# Reading side-chain swaps in a minibinder against a bacterial tyrosine phosphatase

The target is a protein-tyrosine-phosphatase from Bacillaceae, an enzyme of the kind that removes phosphate from tyrosine.

Target sequence: MIRILFVCLGNICRSPMAEAIFRKKAAAHGLSEQIHIESAGTGHWHVGEPPHEGTMNILSENEIDAGGLTARQVVKEDLDSFDIVVALDAENLGFLQTLRKQTQKVEIVRLLDYSEREESDVPDPYFTGNFQEVYEMIDEACASLLEEVEKEWL

Starting binder: QELSPEERRRARREARRARDARYQAAFDEIKALPPSEQQARYEELRAKYGYEDPEQFDAQYRHLQAMQ

In silico complex, binder last:
């Protein structure tokens, strides 16, 4: 069982979108029983909330189920429990690397490291309003990430 | 002969781990200094090592300061 955690700021826009997209791709490849997927936020402001309406709408338009997701905050124990922790942007990455101890074996990566796009960061649609752009970035990067997980971790 | 896909993935993973180790060593050094000296040392190490991912380096410094 490989455990993957997607991390953004609030855990209502980007990281729950990534979780839902990646879960659907893993299921389509027959990997649902081999990959455990969660998402979390570096901030606490939205703990307990469902995904943002914009995230729910874009997932629904693409026939991706995101029912039952609720926001939670990253805790130090996540860096012991997960094999791969995926930051949505440089700020999330910096938070996670500062939280990590050198003795932990977790792989901390940035999502767009698995993209051919020029951008290194997934923009936060909470502030930009552009959920379609974010969906396209996440969808492309998740396909490449799944290939890496399947070939190198499973 | 080019690297196989598997060799390329491994090389990328190893390069990332090496960068992360360099960054962690840099921040361990900064953390060991008195607060009044940390900014100057951060700027020096950023010039030396931060070129690969300056946004990550800067974010990591901000969070280090916030956690102290």
């Amino acid at each position: 069982m490989i455990r993957i955690l997607f991390v953004c700021l609030g855990n209502i826009c980007r990281s729950p979108m990534a979780e839902a997209i990646f879960r659907k791709k893993a299921a389509a490849h027959g990997l649902s029983e081999q990959i455990h997927i969660e998402s979390a936020g570096t901030g606490h402001w939205h703990v307990g909330e469902p995904p943002h309406e914009g995230t729910m709408n874009i997932l629904s338009e693409n026939e991706i189920d995101a029912g039952g997701l609720t926001a939670r905050q990253v805790v130090k124990e996540d860096l012991d429990s997960f094999d791969i922790v995926v930051a949505l942007d440089a700020e999330n990455l910096g938070f996670l690397q500062t939280l990590r101890k050198q003795t932990q074996k977790v792989e901390i990566v940035r999502l767009l490291d698995y993209s051919e796009r020029e951008e290194s960061d997934v923009p936060d649609p909470y502030f930009t309003g552009n959920f379609q752009e974010v969906y396209e970035m996440i969808d492309e990067a998740c396909a490449s990430l799944l290939e890496e997980v399947e070939k190198e971790w499973l | 002969q080019e690297l196989s896909p598997e060799e390329r993935r491994r090389a990328r993973r190893e390069a990332r781990r090496a960068r992360d180790a360099r960054y962690q060593a840099a921040f361990d050094e900064i953390k060991a200094l008195p607060p009044s000296e940390q900014q100057a040392r951060y700027e020096e190490l950023r010039a030396k090592y931060g070129y690969e991912d300056p946004e990550q380096f800067d974010a990591q410094y901000r969070h280090l300061q916030a956690m102290q």

The binder has 68 residues, so every residue named here from 90 upward is the target's.

The site spans a target helix carrying E91, L93, G94, F95, Q97 and T98, the loop after it, a strand bearing E107 and R110, and charged surface around D113 and E148. The binder's third helix lies against the target helix, while its first runs from the E148 region to Q102.

All structures and binding outcomes here are predicted, not measured. Each mutant is compared with the baseline, the best design so far. Swaps come in groups, so their individual effects can only be inferred.

## P5G/Q24F/H63Y/M67F

In the modelled complex, this mutant is predicted to bind more favorably than the starting design. F24 reaches R100 and K101 as well as Q102. Y63 gives up histidine's hydrogen bond to the E91 backbone but still bonds to E91 and covers G94, F95 and T98. F67 takes over methionine's place against F95 and T98, while position 5 stays clear of the target. Broad aromatic rings plausibly bury these surfaces better. This mutant becomes the baseline.

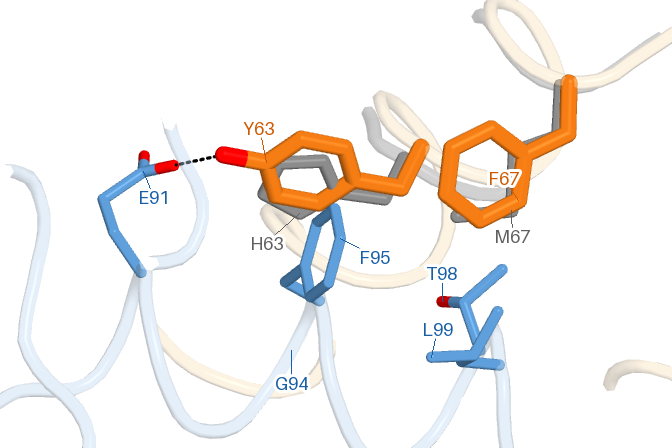
H63Y and M67F near E91, G94, F95 and T98, with old side chains gray, new ones orange and target residues blue. In every panel, a dashed line is a polar contact in that particular model; the text goes by what most predictions agree on, which may be fewer bonds.

## R12K/A15R/E55P/Q56L

With these swaps, the target is predicted to find the binder a tighter partner. K12 trades arginine's contacts with Y114 and E148 for hydrogen bonds to the backbone of D113 and S115, whose carbonyls should suit a lysine tip. P55 removes a negative charge near D121, and L56 offers L93 a hydrophobic neighbor. R15 makes no lasting contact. All four carry forward.

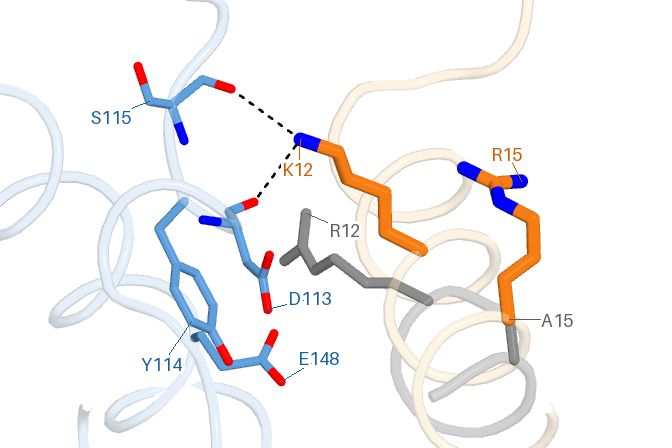
R12K and A15R with target D113, Y114, S115 and E148.

## R16M/D20E

Next to the baseline, this mutant is predicted to bind worse. M16 loses the salt bridge to E107 and rests against D113. E20 abandons the hydrogen bond to Q97 and pairs with R110, but also approaches the like-charged D113, which may offset that gain. The baseline stands.

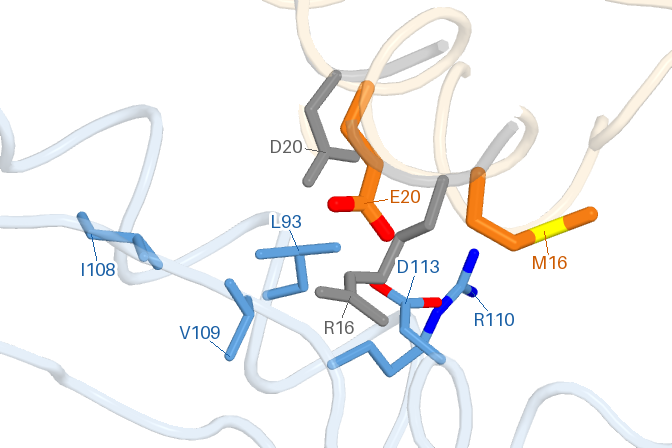
D20E and R16M near target L93, R110 and D113, with the old binder laid onto the new pose.

## D20N/Y61W

The modelled complex is more favorable with this pair. N20 keeps aspartate's length, drops its charge and hydrogen bonds with Q97 through backbone. W61, like the tyrosine, has no stable target contact. The first helix also resettles: R16 leaves E107, while R9 pairs with E116 and R13 meets D113. A neutral side chain at 20 may permit that fit. Both swaps join the baseline.

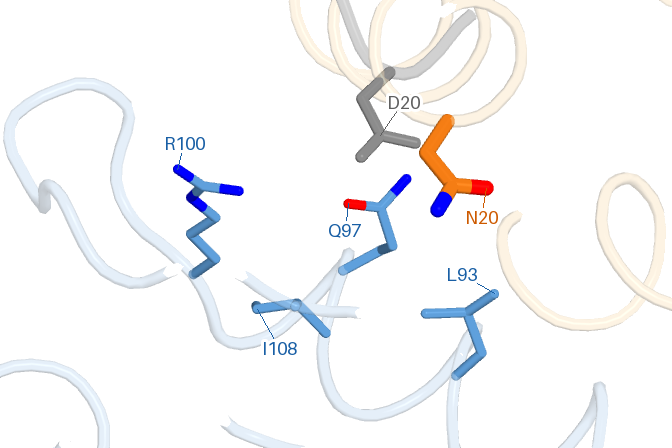
D20N with target L93, Q97, R100 and I108.

## N20Q/A59I/Y63R/L64N

The target is expected to find this mutant a far looser partner. It cannot be placed reliably on the target, so its contacts are unknown. Isoleucine may crowd the spot where A59 meets E91, and arginine removes the ring covering G94 and F95, but these are guesses. The swaps are dropped.

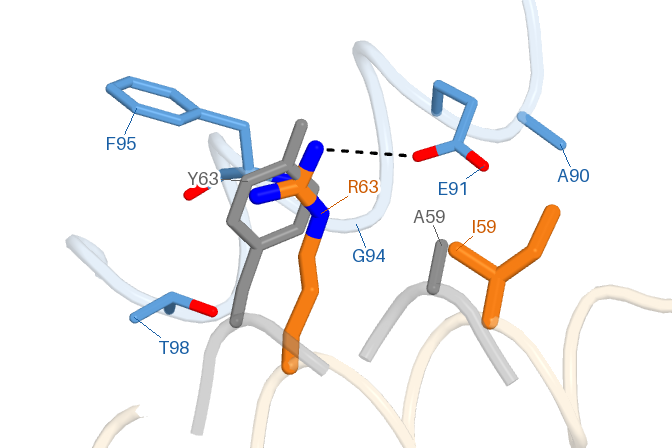
Y63R and A59I with target A90, E91, G94, F95 and T98.

## R16A/D28E

Against the baseline, this mutant is predicted to bind better. R16 had a salt bridge to D113 and a hydrogen bond to S120, but lay close to the positive R110. Alanine simply rests against D113, and relieving that repulsion may outweigh the lost bonds. Position 28 only grazes Q102 with either acid. This is the new baseline.

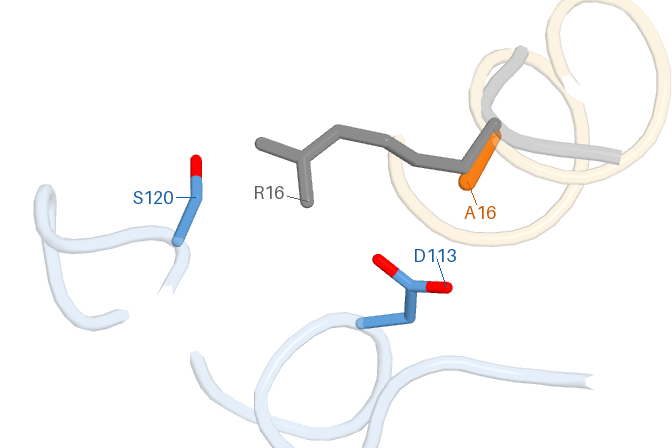
R16A with target D113 and S120.

## K12L/F24Q/L64Q/F67Q

This mutant is computed to bind less favorably than the baseline. Leucine at 12 touches E116 but cannot replace lysine's hydrogen bonds to the backbone of L112, S115 and R117. Q24 leaves R100 and Q102 for Q97, and Q67 keeps T98 while losing F95 and L99. Position 64 remains marginal. Several losses could contribute, and the baseline stays.

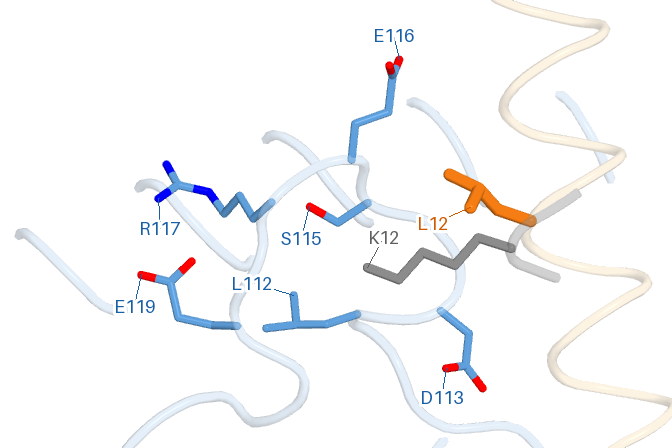
K12L with the target stretch including L112, D113, S115, E116 and R117.

## A16E/Y63H/Q65L/F67M

The target is predicted to find this an essentially unchanged partner. E16 pairs with R110 but sits beside D113, mixing attraction with repulsion. H63 bonds to E91 and covers the same helix face, M67 retains F95, T98 and L99, and L65 has no steady contact. The original residues at 63 and 67 thus seem serviceable, which tempers the earlier case for tyrosine and phenylalanine. The baseline is kept.

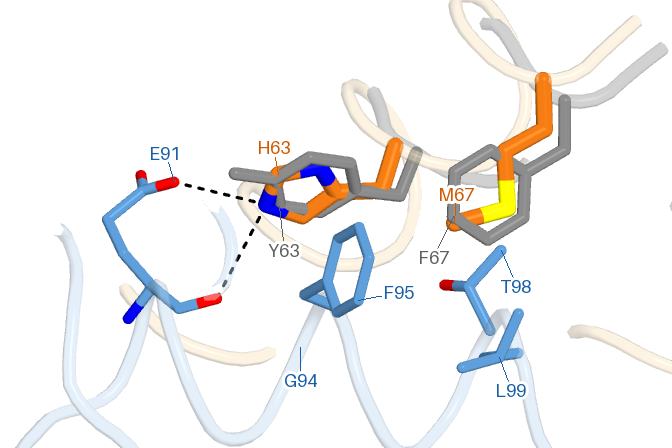
Y63H and F67M with target E91, G94, F95, T98 and L99.

## R17E/Y23F/F24L/A59L

This mutant is predicted to bind far worse than the baseline. E17 turns a salt bridge with E107 into a meeting of like charges. L59 adds contact with A90, though its bulk may be unwelcome between the helices. L24 still touches R100 and Q102, and F23 skims Q97 as before. Repulsion and crowding are plausible causes, and nothing is retained.

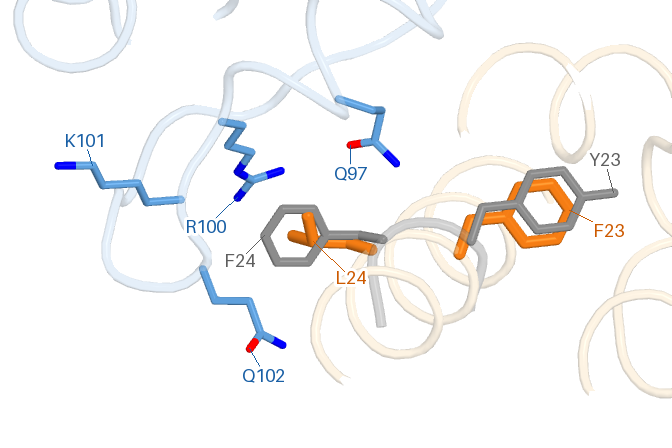
F24L and Y23F with target Q97, R100, K101 and Q102.

## R19D/L56V

Modelled binding is less favorable with this pair. D19 removes a positive charge near R110 but finds no partner. V56 touches A90 as well as L93, while A16 loses D113 and Y63 loses G94. Valine, branched near the backbone and less suited to helices, may disturb the fit. The baseline holds.

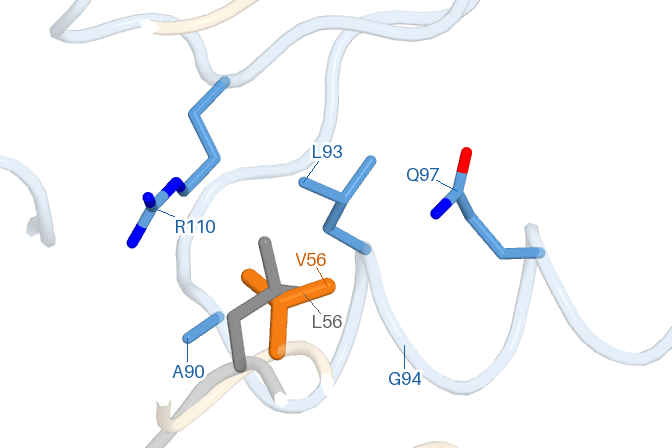
L56V with target A90, L93, G94 and Q97.

## F24S/Q60T

The target is expected to hold this mutant more loosely. S24 hydrogen bonds to Q102 but gives up the ring's contact with R100. Q60 lay along G94 and Q97, hydrogen bonding with Q97 and T98, whereas the shorter threonine hardly reaches the helix. N20 also loses its bond to Q97. Neither swap is kept.

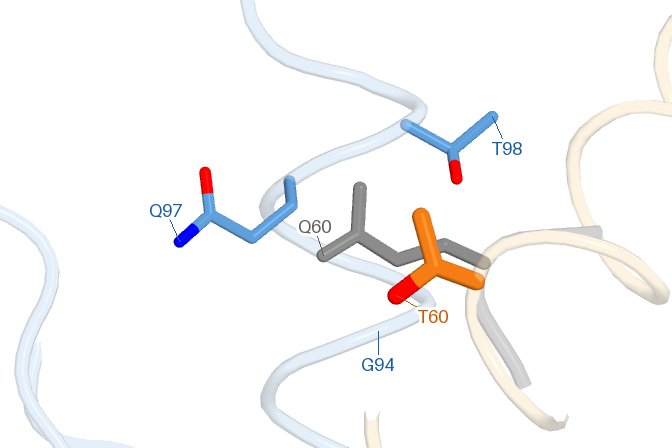
Q60T with target G94, Q97 and T98.

## E6G/R17Y

Next to the baseline, this mutant is predicted to bind about equally well. G6 loses the salt bridge to K151, and Y17 only brushes E107. Exposed salt bridges compete with water and often contribute little, which may apply here. Removing the charge at 17 appears tolerable, whereas reversing it may not be. The baseline is unchanged.

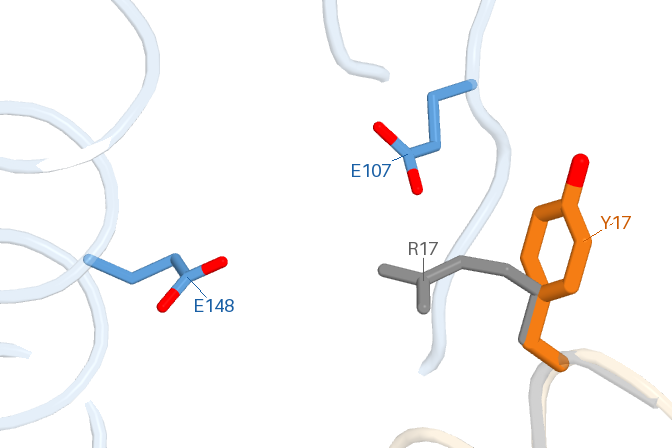
R17Y with target E107 and E148.

## Y23S/E28G/D53A/L56Y

In the modelled complex, this mutant is predicted to bind far less favorably. A53 forfeits the salt bridge to R110. The larger Y56 spreads over A90, L93 and R110, while Q60 loses its hydrogen bond to Q97. Positions 23 and 28 had little target contact, but serine and glycine could weaken the binder's own helix. The swaps are discarded.

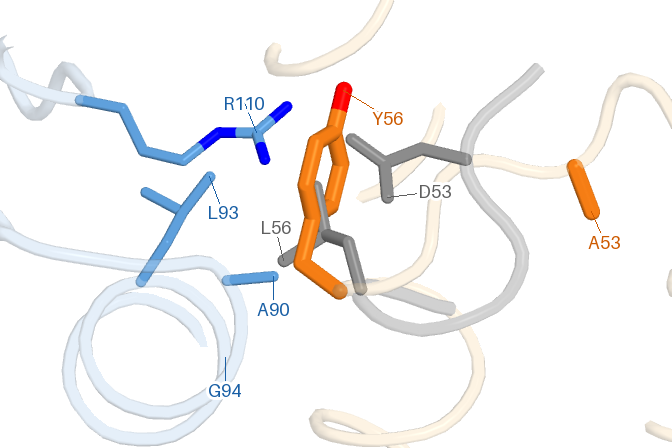
L56Y and D53A with target A90, L93, G94 and R110.

## R13H/Q60L

The target is predicted to find this a looser partner. H13 hydrogen bonds to Y114 but no longer forms a salt bridge with E148. L60 covers G94 and Q97 without glutamine's hydrogen bonds, and N20 again loses Q97. Position 60 seems to need a polar tip as well as reach. The baseline remains.

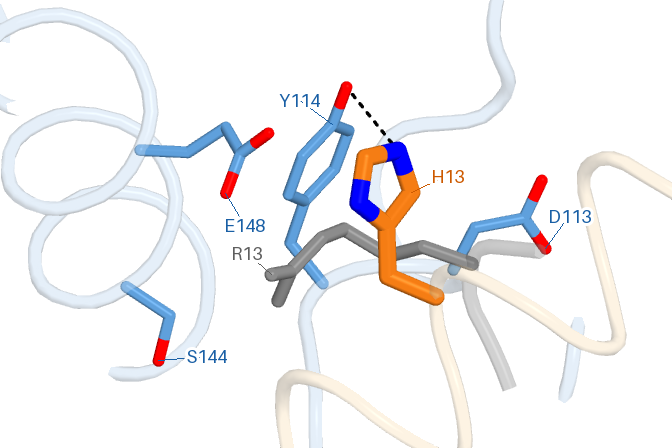
R13H with target D113, Y114, S144 and E148.

## E28V/L56M

Compared with the baseline, predicted binding is worse. V28 sits more firmly against Q102, and M56 reaches A90 and Q97 besides L93. Farther along, however, Y63 loses G94 and F67 loses T98 and L99. Local gains may come at the cost of seating the helix's far end. Neither swap carries forward.

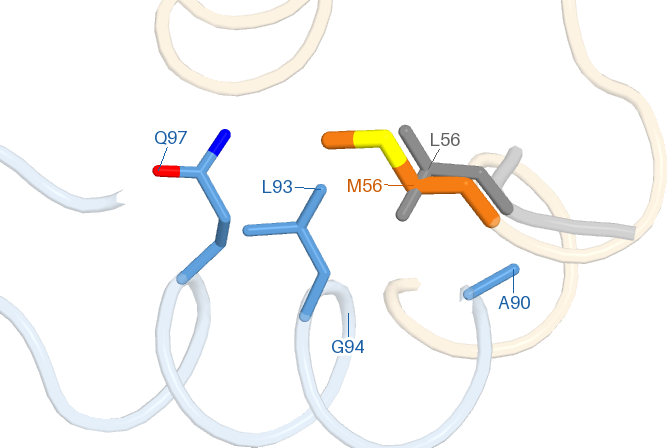
L56M with target A90, L93, G94 and Q97.

## Y23P/F67E

The modelled complex is far less favorable here. E67 puts a charge by the hydrophobic F95 and L99 and loses both, only grazing T98. P23 skims Q97 as tyrosine did, but proline in mid-helix lacks a backbone hydrogen bond donor and may bend the scaffold. The baseline stands.

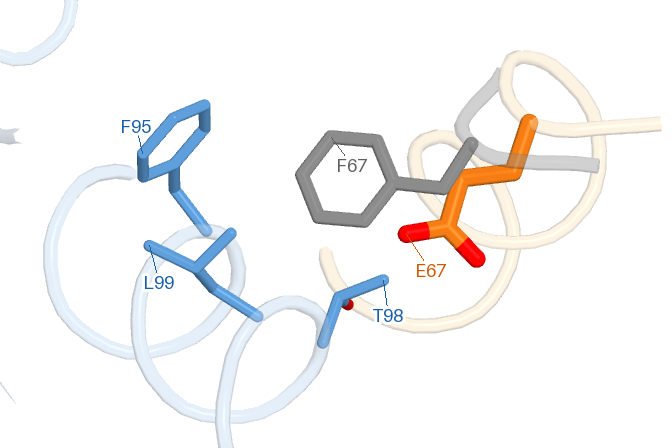
F67E with target F95, T98 and L99.

## R19E/R62E

The target is expected to bind this mutant about as tightly as the baseline. E19 turns repulsion from R110 into a salt bridge, while E62 does the opposite at E91. The effects may cancel, or both may be small. The pair is not adopted.

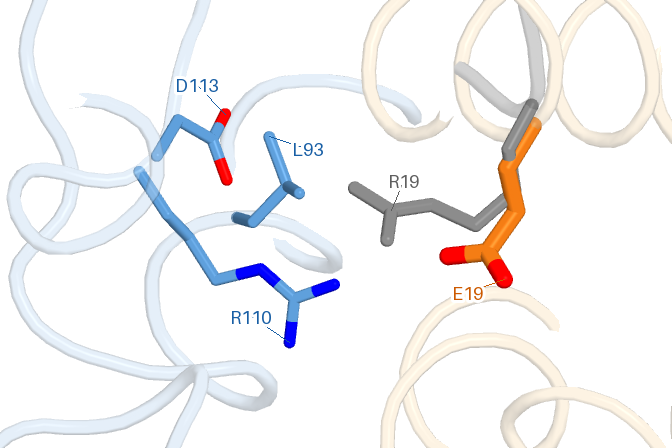
R19E with target L93, R110 and D113.

## R8N/F24L/D53Y/P55K

This mutant is predicted to bind worse than the baseline. N8 loses the salt bridge to E116, and L24 loses R100. Y53 replaces the salt bridge to R110 with packing and hydrogen bonds to R110 and D121, while K55 pairs with D121. These new contacts apparently fail to repay the losses, and the baseline stays.

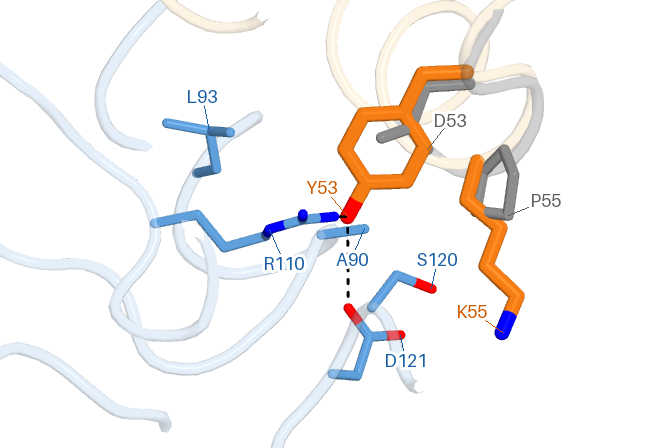
D53Y and P55K with target A90, R110, S120 and D121.

## What the predictions favor

The best design overall is the R16A/D28E mutant, which also carries P5G/Q24F/H63Y/M67F, R12K/A15R/E55P/Q56L and D20N/Y61W. It is predicted to bind far better than the start, with a confidently modelled interface.

Final binder: QELSGEERRRAKRERARARNARYFAAFEEIKALPPSEQQARYEELRAKYGYEDPPLFDAQWRYLQAFQ

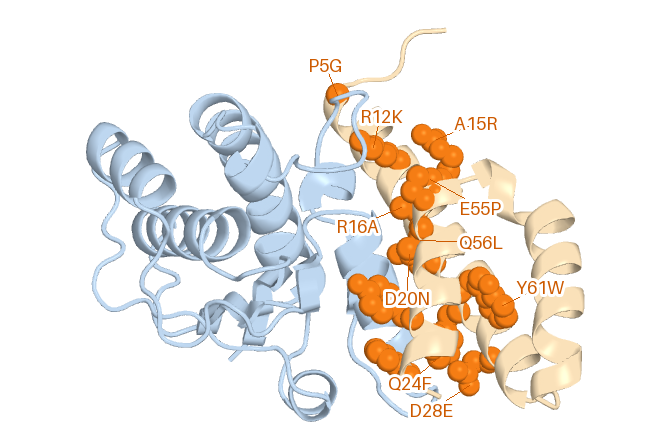
The whole final complex, with the target pale blue, the binder pale orange and side chains that differ from the start as orange spheres.

Along the target helix, the predictions favor leucine at binder position 56 against L93, a small alanine at 59, and glutamine at 60 for Q97 and T98. Position 63 suits a ring that can hydrogen bond to E91, either tyrosine or histidine. Position 67 suits phenylalanine or methionine over F95 and L99.

Elsewhere, they favor lysine at 12 for the backbone around S115, arginine at 13 for E148, and a short, neutral asparagine at 20. Alanine is enough at 16. Phenylalanine at 24 covers the R100 to Q102 loop, and aspartate at 53 pairs with R110. The salt bridges from 6 and 17 look dispensable.

With the caution that no swap was tested alone, the predictions argue against bulk at 59, polar side chains at 67, an acid at 17 facing E107, and replacing Y23, especially with a helix breaker. They also warn against swaps that gain local contact while unseating the rest of the interface.